# Side-chain changes in an antibody against a bacterial archease domain

The starting design is an antibody Fv that sits against a bacterial archease domain-containing protein, mostly through its heavy chain (HC), with a little help from its light chain (LC). All structures and binding outcomes here are computed predictions, not measurements.

Target: MKKYEFLEHPSELKIRSFGKDLSEVFVNSALAMMEFLFDKVPKNKIQYERIEVEANNLESLLVDWLADILYLSNSKKRIYLDFKVLEFSDHKIVADVGSQKALAKDDIKAVTYHELSINKQNDLWQATVVYDI

Starting design: VH: QVQLQQSGPRLVRPSQTLSLTCAISGDSVSKRRVTWSWIRQSPSRGLEWLGRTRYLSEWSDDYAVSVKSRITVNPDTSRNQFTLQLNSVTPEDTALYYCARLDRERGKRQGYFAYWGQGTLVTVSS VL: QSALTQPASVSGSPGQSITISCTGTSSDIGAYDFVSWYQQHPDKAPKVLLYEVSKRPSGVSSRFSGSKSGNTASLTISGLQAEDQADYHCSSVTKNNARVFGGGTKLTVL

The predicted pose of the binder on its target:
């Protein structure tokens, strides 16, 4: 199953992510963001930290989840590839996330609400997110 | 240093398929964050972007509306090159064809065509 | 039928400044700050001078500057030199993620 795809956009980064459930879509959306930012998976020591995000609705939850991962990646200079979701609802995600030191090859300035969608098609969940680059 | 070397026929008959190759040295056609394009130039129309392919997680393409029904741009990772196929050509397809790599600098929103092939003049005539 | 409109030719004397215009629509130049300029000498491939309206890649002289107002972008060449004699092409990106070019401008240095 394809986890995500990079869609055409004239000026920004547009990504569609897939999953059999919404928690998988959240994880695959984070993985897609990391694939854009970094070229190689390093062979460094993995460090784990817990992320907890709450929001008023599913769309805000996805944006805040991705924004938190982006912030951690930028501030700590790490690639986040190991996601263990502990709790998930339409208003909350709790995950243990594993990361490694890595040098980013590109930048994402912000996760946006522009053209944001989360829906189910053909028994598969998908989310489309536009990032400011 | 990255270099793009073009090859292909200089004469193609109307209704046939125009095929051009752009061989790459100094970097990989699978390089992420770059875009491999075909651009043509004629006295009457100037420079005209035709289409591109790129690799990020998978290969994707995009084509100018004017040629979308007739064009294919294909990467060839084994030969480190990419190709243009333009079907059903007419004399209006007569032009100097360039391949080019579009680069986007980190932190910038717009890319630009940083590397160009030498050009291939293609005449479409009976 | 270029997507962007440029004057066919301009001329100037060594040491002068000249400006080349590039006019598009609200769907390209008017939509984004994604204007680039390319210099092309005879029998050579184009070479980028400016991108994002006014930014210069490394190695491009500061004599080349750019601006945009509404649907019109401008390339200005100051301190004109004989080697500036070339064709100049503007380029933009449309809302449909297509790249478009102007018809080109022949600069003659007299």
């Amino acid at each position: 199953m394809k986890k995500y795809e990079f869609l055409e956009h004239p000026s920004e980064l547009k990504i569609r992510s897939f999953g059999k459930d919404l928690s998988e879509v959240f994880v695959n959306s984070a993985l897609a963001m990391m694939e854009f930012l970094f070229d190689k998976v390093p062979k460094n020591k993995i460090q784990y930290e817990r992320i907890e995000v709450e929001a008023n609705n599913l769309e805000s939850l996805l944006v805040d989840w991705l924004a938190d991962i982006l912030y951690l990646s930028n501030s700590k200079k790490r690639i986040y590839l190991d996601f263990k979701v502990l709790e998930f609802s339409d208003h909350k995600i709790v995950a243990d996330v594993g990361s490694q030191k890595a040098l980013a090859k590109d930048d994402i300035k912000a996760v946006t609400y522009h053209e944001l969608s989360i829906n189910k098609q053909n028994d598969l969940w998908q989310a489309t997110v536009v990032y400011d680059i | 240093q990255v270099q793009l070397q073009q090859s292909g026929p200089r004469l193609v008959r109307p209704s046939q398929t125009l095929s051009l190759t752009c061989a790459i040295s100094g970097d990989s056609v699978s390089k992420r964050r770059v875009t491999w394009s075909w651009i043509r130039q004629s006295p009457s129309r100037g420079l005209e972007w035709l289409g591109r392919t790129r690799y990020l997680s998978e290969w994707s393409d995009d084509y100018a509306v004017s040629v979308k029904s007739r064009i294919t741009v294909n990467p060839d990772t084994s030969r480190n090159q990419f190709t243009l196929q333009l079907n059903s050509v007419t004399p209006e397809d007569t032009a100097l064809y360039y391949c080019a790599r579009l680069d986007r600098e980190r932190g910038k929103r717009q890319g630009y065509f940083a590397y160009w092939g030498q050009g291939t003049l293609v005449t479409v005539s009976s | 039928q270029s997507a962007l409109t440029q004057p066919a030719s301009v001329s100037g004397s060594p040491g002068q400044s000249i400006t080349i215009s590039c006019t598009g629509t609200s769907s390209d130049i008017g939509a984004y700050d994604f204007v680039s300029w390319y210099q092309q000498h005879p029998d050579k491939a184009p070479k980028v001078l400016l991108y994002e309206v006014s930014k210069r890649p490394s190695g491009v002289s500061s004599r080349f500057s750019g601006s945009k107002s509404g649907n019109t972008a401008s390339l200005t060449i100051s301190g004109l030199q004989a080697e500036d004699q070339a064709d100049y092409h503007c380029s933009s990106v449309t809302k449909n993620n297509a790249r478009v070019f102007g018809g080109g401008t022949k600069l003659t240095v007299l």

Numbering runs sequentially along each chain. HC arginines meet the target's acidic side chains: Arg32 pairs with Glu35 and Asp39, Arg33 with Asp39 and Asp106, Arg52 and Arg54 with Glu8, Arg104 with Asp106, Arg106 with Asp107, and Arg109 with Glu12. HC Leu56 and Ser57 rest against target Phe6, while LC Tyr32 and Phe34 cover target Pro10 and Ser11.

Each design is compared with the parent sequence, meaning the best design so far.

## HC R33F and HC D61R

Q: Does the design with HC R33F and D61R bind the target more tightly than the parent sequence?

A: No, predicted binding is essentially unchanged. In CDR-H1, Phe33 trades arginine's salt bridges and backbone hydrogen bonds for packing against target Phe6 and Phe36. HC Arg61 finds no steady partner. The pose shifts, so new packing may offset the lost polar contacts. Neither mutation is kept.

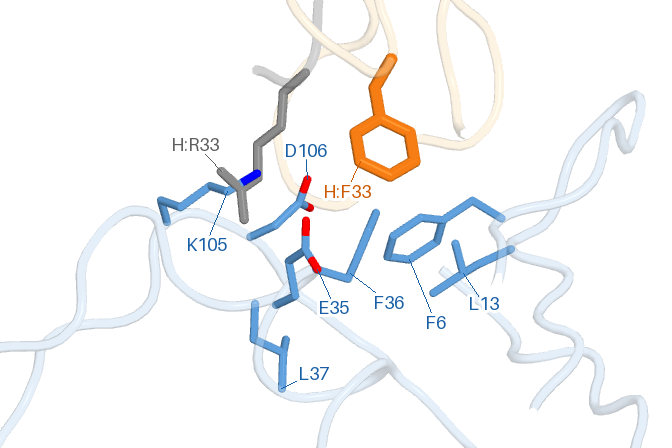
HC R33F near target Phe6, Phe36 and Asp106, with the old side chain gray, the new one orange and target residues blue. In every panel, a dashed line is a polar contact in that particular model; only those that persist from model to model count as bonds in the text.

## HC R106K

Q: True or false: HC R106K makes the antibody a weaker binder.

A: True, it is predicted to become far weaker. In CDR-H3, Arg106 lies along target residues Ala104 to Asp107, hydrogen-bonding to the backbone of the first and pairing with the last. The lysine design has no reliable pose and is dropped. Since the charge is preserved, arginine's broad, flat guanidinium group probably matters here.

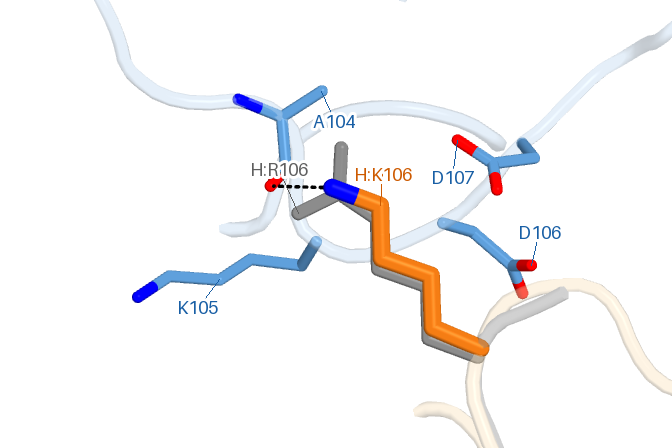
HC R106K beside target Ala104, Lys105, Asp106 and Asp107.

## HC R54Y

Q: Would HC R54Y strengthen the antibody's grip on the target?

A: No, the modelled grip weakens sharply. Arg54, in CDR-H2, forms a salt bridge with target Glu8 that neutral tyrosine cannot replace. That loss is a plausible cause, though the new pose is too uncertain to interpret. Arg54 stays.

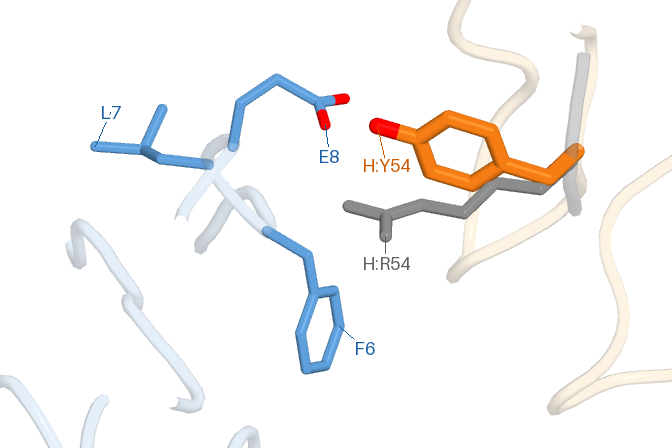
HC R54Y laid onto the parent's pose, beside target Phe6, Leu7 and Glu8.

## HC S57L

Q: What's the binding verdict on HC S57L?

A: Unfavorable: much weaker predicted binding. Ser57 in CDR-H2 touches target Phe6, a seemingly suitable neighbor for hydrophobic leucine. Yet the design cannot be placed with confidence, and the contacts don't explain why. The parent sequence stands.

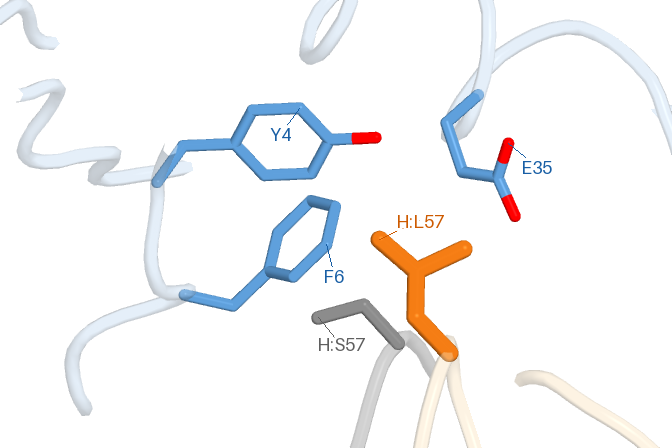
HC S57L near target Tyr4, Phe6 and Glu35.

## HC R33N and LC V93I

Q: In which direction do HC R33N and LC V93I shift affinity?

A: Downward; predicted affinity drops steeply, and no dependable pose emerges. Asparagine lacks the charge and reach with which HC Arg33 links target Asp39 and Asp106. LC Val93 only grazes target Pro10, making the HC mutation the likelier cause, but the effects aren't separated. Both are discarded.

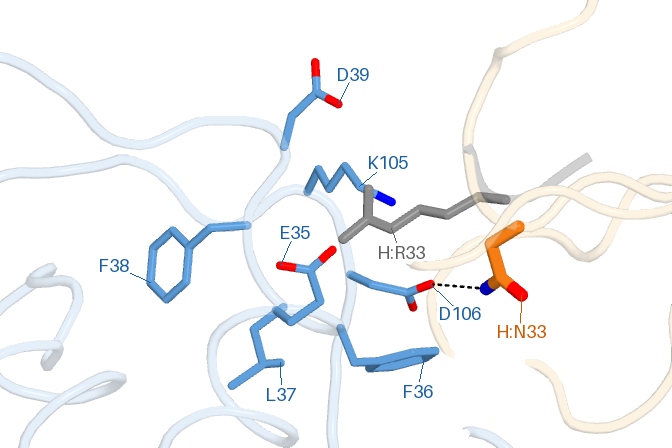
HC R33N among target Phe36, Phe38, Asp39 and Asp106.

## HC R109K

Q: Does the HC R109K design bind more tightly than the parent sequence?

A: Yes, it is predicted to bind more tightly. In CDR-H3, Arg109 pairs only with target Glu12. Lysine keeps that bridge, adds one to target Asp132 and hydrogen-bonds to the backbone of target Ile133. These gains appear to outweigh the nearby positive charge of the target's own Lys109. The mutation joins the parent sequence.

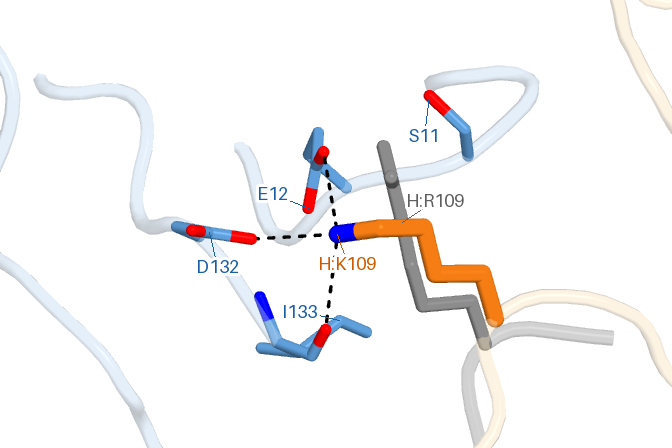
HC R109K with target Ser11, Glu12, Asp132 and Ile133.

## HC R33E

Q: True or false: HC R33E weakens binding to the target.

A: True, computed binding becomes far weaker. Arg33 bridges target Asp39 and Asp106, so glutamate would put a negative charge between two others. Repulsion is a reasonable inference, although there is no trustworthy pose to show it. The mutation is dropped.

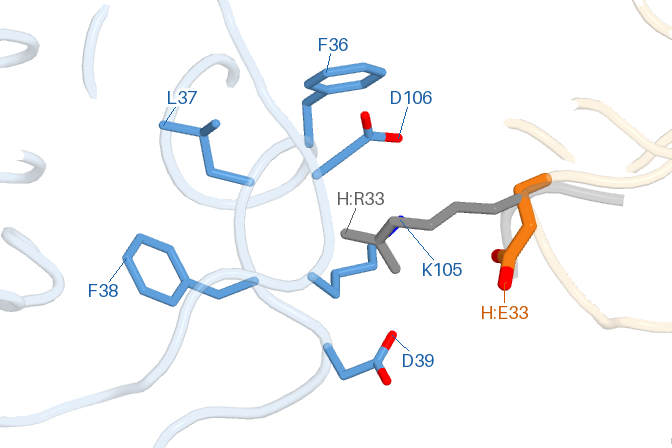
HC R33E near target Phe36, Asp39, Lys105 and Asp106.

## HC R106E

Q: Would HC R106E tighten the antibody's hold?

A: No, the predicted hold is much weaker. The mutation replaces the salt-bridge partner of target Asp107 with a shorter, negative side chain, probably a poor match for a loop that also carries Asp106. The pose is unresolved, and HC Arg106 stays.

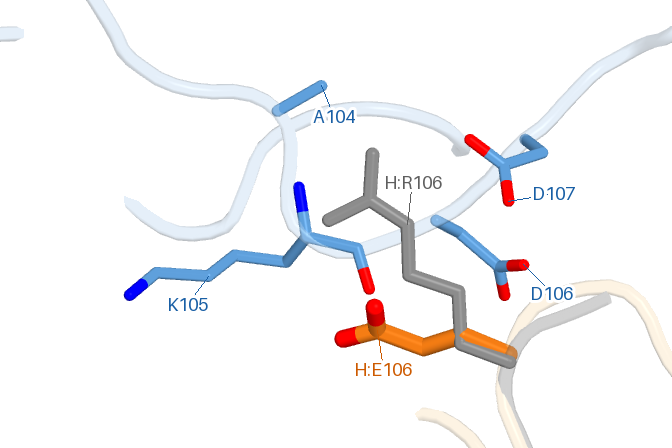
HC R106E laid onto the parent's pose, beside target Ala104 to Asp107.

## HC E58K

Q: What's the binding verdict on HC E58K?

A: Indifferent: no real change is predicted. Glu58 in CDR-H2 pairs with target Lys2, and lysine turns that pair into neighboring like charges. Tolerance of this reversal suggests the salt bridge contributes little. The parent sequence is unchanged.

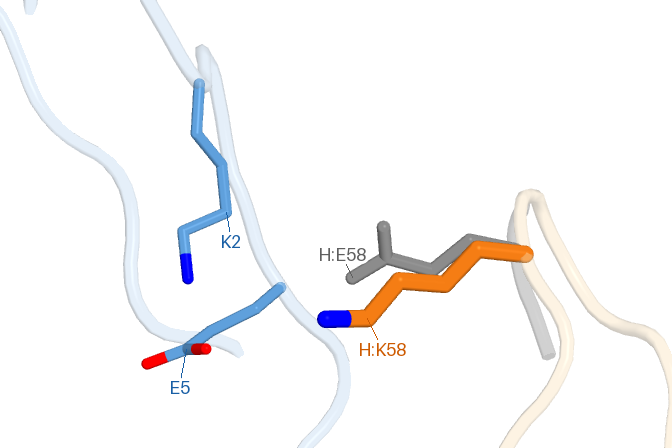
HC E58K beside target Lys2 and Glu5.

## HC R32K

Q: Which way does HC R32K move affinity for the target?

A: Upward; affinity is expected to rise. In CDR-H1, lysine retains arginine's salt bridge to target Glu35 and its hydrogen bonds to the backbones of target Glu35 and Phe38. It still touches target Asp39 but loses that salt bridge. A compact ammonium group may suit this helix end better, though no added contact explains the gain. R32K is carried forward alongside R109K.

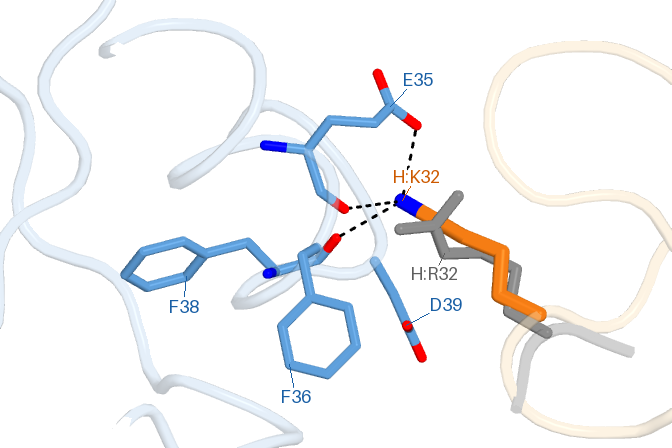
HC R32K with target Glu35, Phe36, Phe38 and Asp39.

## HC K109R

Q: Does the HC K109R design bind more tightly than the parent sequence?

A: No; predicted binding is weaker. The restored arginine reaches target Glu12, Asp132 and the Ile133 backbone, just as lysine does. However, it lacks lysine's packing against target Ser11 and Ile133, and HC Gln110 loses its hydrogen bond to the target's Pro10 backbone. Lysine's advantage may therefore lie in fit more than in charge pairing, and it stays.

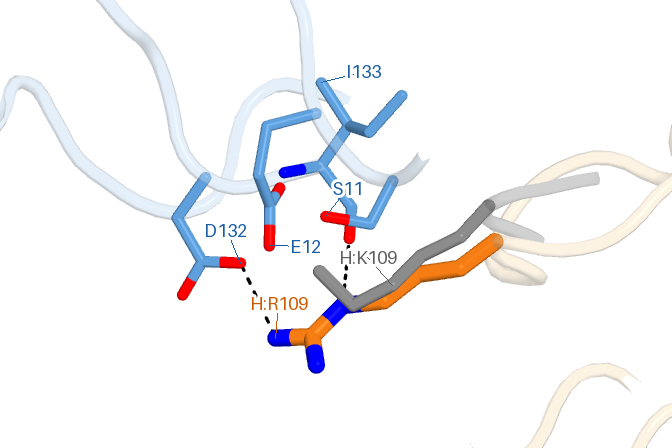
HC K109R among target Ser11, Glu12, Asp132 and Ile133.

## HC E58Q

Q: True or false: HC E58Q makes the antibody a weaker binder.

A: False; its modelled binding barely shifts. Glutamine rests against target Lys2, giving up the salt bridge but also removing a like charge near target Glu5. HC Arg54 gains a hydrogen bond to the target's Phe6 backbone. Charge again seems unimportant at this position, and the parent sequence keeps Glu58.

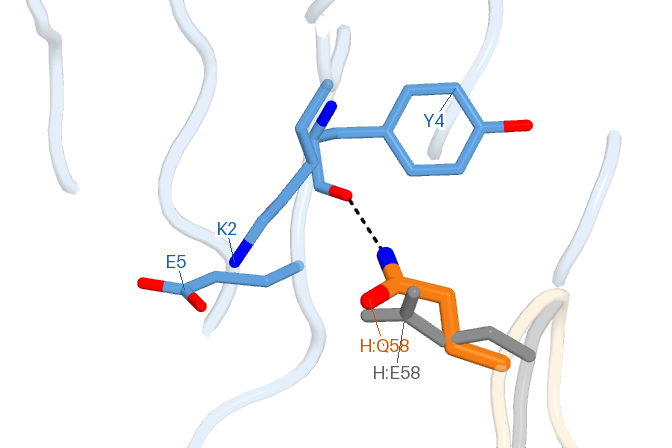
HC E58Q near target Lys2, Tyr4 and Glu5.

## HC K32S and HC R33N

Q: Would HC K32S and R33N together strengthen the grip?

A: No, they greatly weaken the predicted grip, leaving no convincing pose. Short, neutral residues replace the positive pair that engages target Glu35, Asp39, Asp106 and nearby backbone. Losing that network probably explains the drop, though each mutation's share is unknown. Neither is kept.

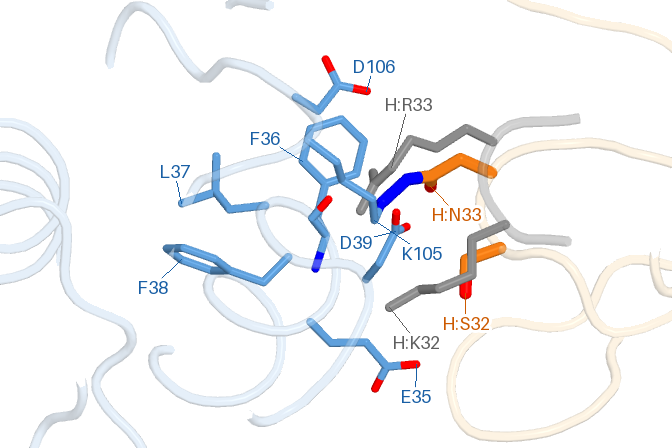
HC K32S and R33N beside target Glu35, Phe38, Asp39 and Asp106.

## HC R106E on the updated parent sequence

Q: What's the binding verdict on HC R106E, now that HC Lys32 is present?

A: Unfavorable: far weaker computed binding again. This time the pose can be read. Glutamate still touches target Lys105 and Asp106, but loses the target's Asp107 salt bridge and Ala104 backbone hydrogen bond, and some packing elsewhere goes too. Merely touching this loop appears insufficient, and the mutation is dropped.

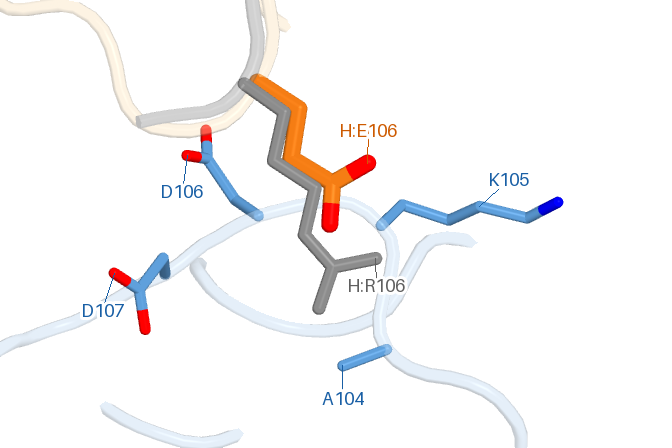
HC R106E with target Ala104, Lys105, Asp106 and Asp107.

## HC S57Y and LC A98K

Q: In which direction do HC S57Y and LC A98K shift affinity?

A: Upward; predicted affinity rises. In the parent sequence, HC Ser57 touches target Glu35. Tyrosine spreads across target Lys2, Tyr4, Phe6 and Glu35 and hydrogen-bonds to the target's Lys3 backbone. A flat ring with a polar tip may suit this patch in a way that branched leucine does not.

LC position 98 makes no steady target contact before or after, although neighboring LC Asn97 gains packing against target His9. The contacts point toward tyrosine, but neither mutation is tested alone. Both are kept.

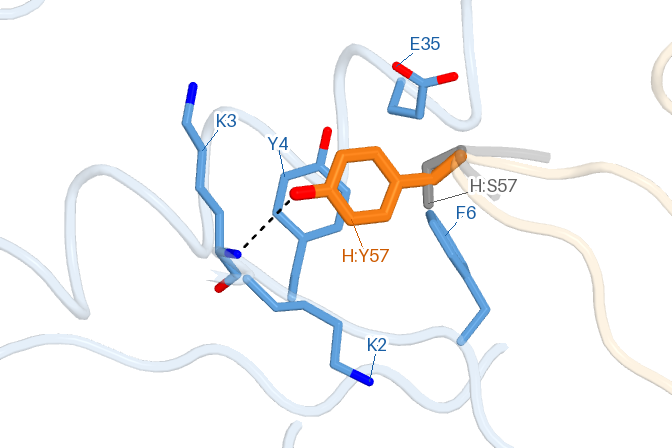
HC S57Y among target Lys2, Lys3, Tyr4, Phe6 and Glu35.

## The best design

The best design carries HC R32K, S57Y and R109K with LC A98K. It is predicted to bind far better than the start, and its interface is modelled with confidence.

Final design: VH: QVQLQQSGPRLVRPSQTLSLTCAISGDSVSKKRVTWSWIRQSPSRGLEWLGRTRYLYEWSDDYAVSVKSRITVNPDTSRNQFTLQLNSVTPEDTALYYCARLDRERGKKQGYFAYWGQGTLVTVSS VL: QSALTQPASVSGSPGQSITISCTGTSSDIGAYDFVSWYQQHPDKAPKVLLYEVSKRPSGVSSRFSGSKSGNTASLTISGLQAEDQADYHCSSVTKNNKRVFGGGTKLTVL

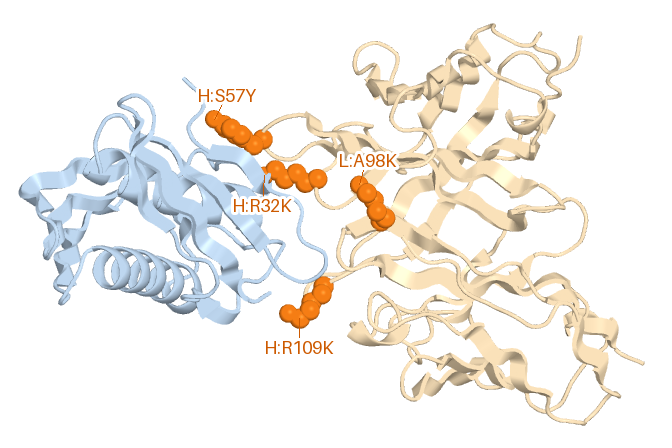
The whole final complex, with the target pale blue, the binder pale orange and side chains that differ from the start as orange spheres.

## What this target wants

The predictions favor positive side chains facing the target's acidic residues, with the right shape at each site. Lysine is preferred at HC 32, beside target Glu35, and at HC 109, between target Glu12 and Asp132. Arginine is favored at HC 106, along the target's Ala104 to Asp107 loop, where even lysine fares badly. It is also worth keeping at HC 54, facing target Glu8, and at HC 33, between target Asp39 and Asp106, although phenylalanine there is tolerated alongside HC D61R in a shifted pose.

Near target Tyr4 and Phe6, the predictions favor tyrosine at HC 57, at least together with LC Lys98. HC 58 accepts glutamate, glutamine or lysine about equally. The choices to avoid are glutamate at HC 33 or 106, tyrosine at HC 54, leucine at HC 57, and short, neutral side chains at HC 32 and 33 together.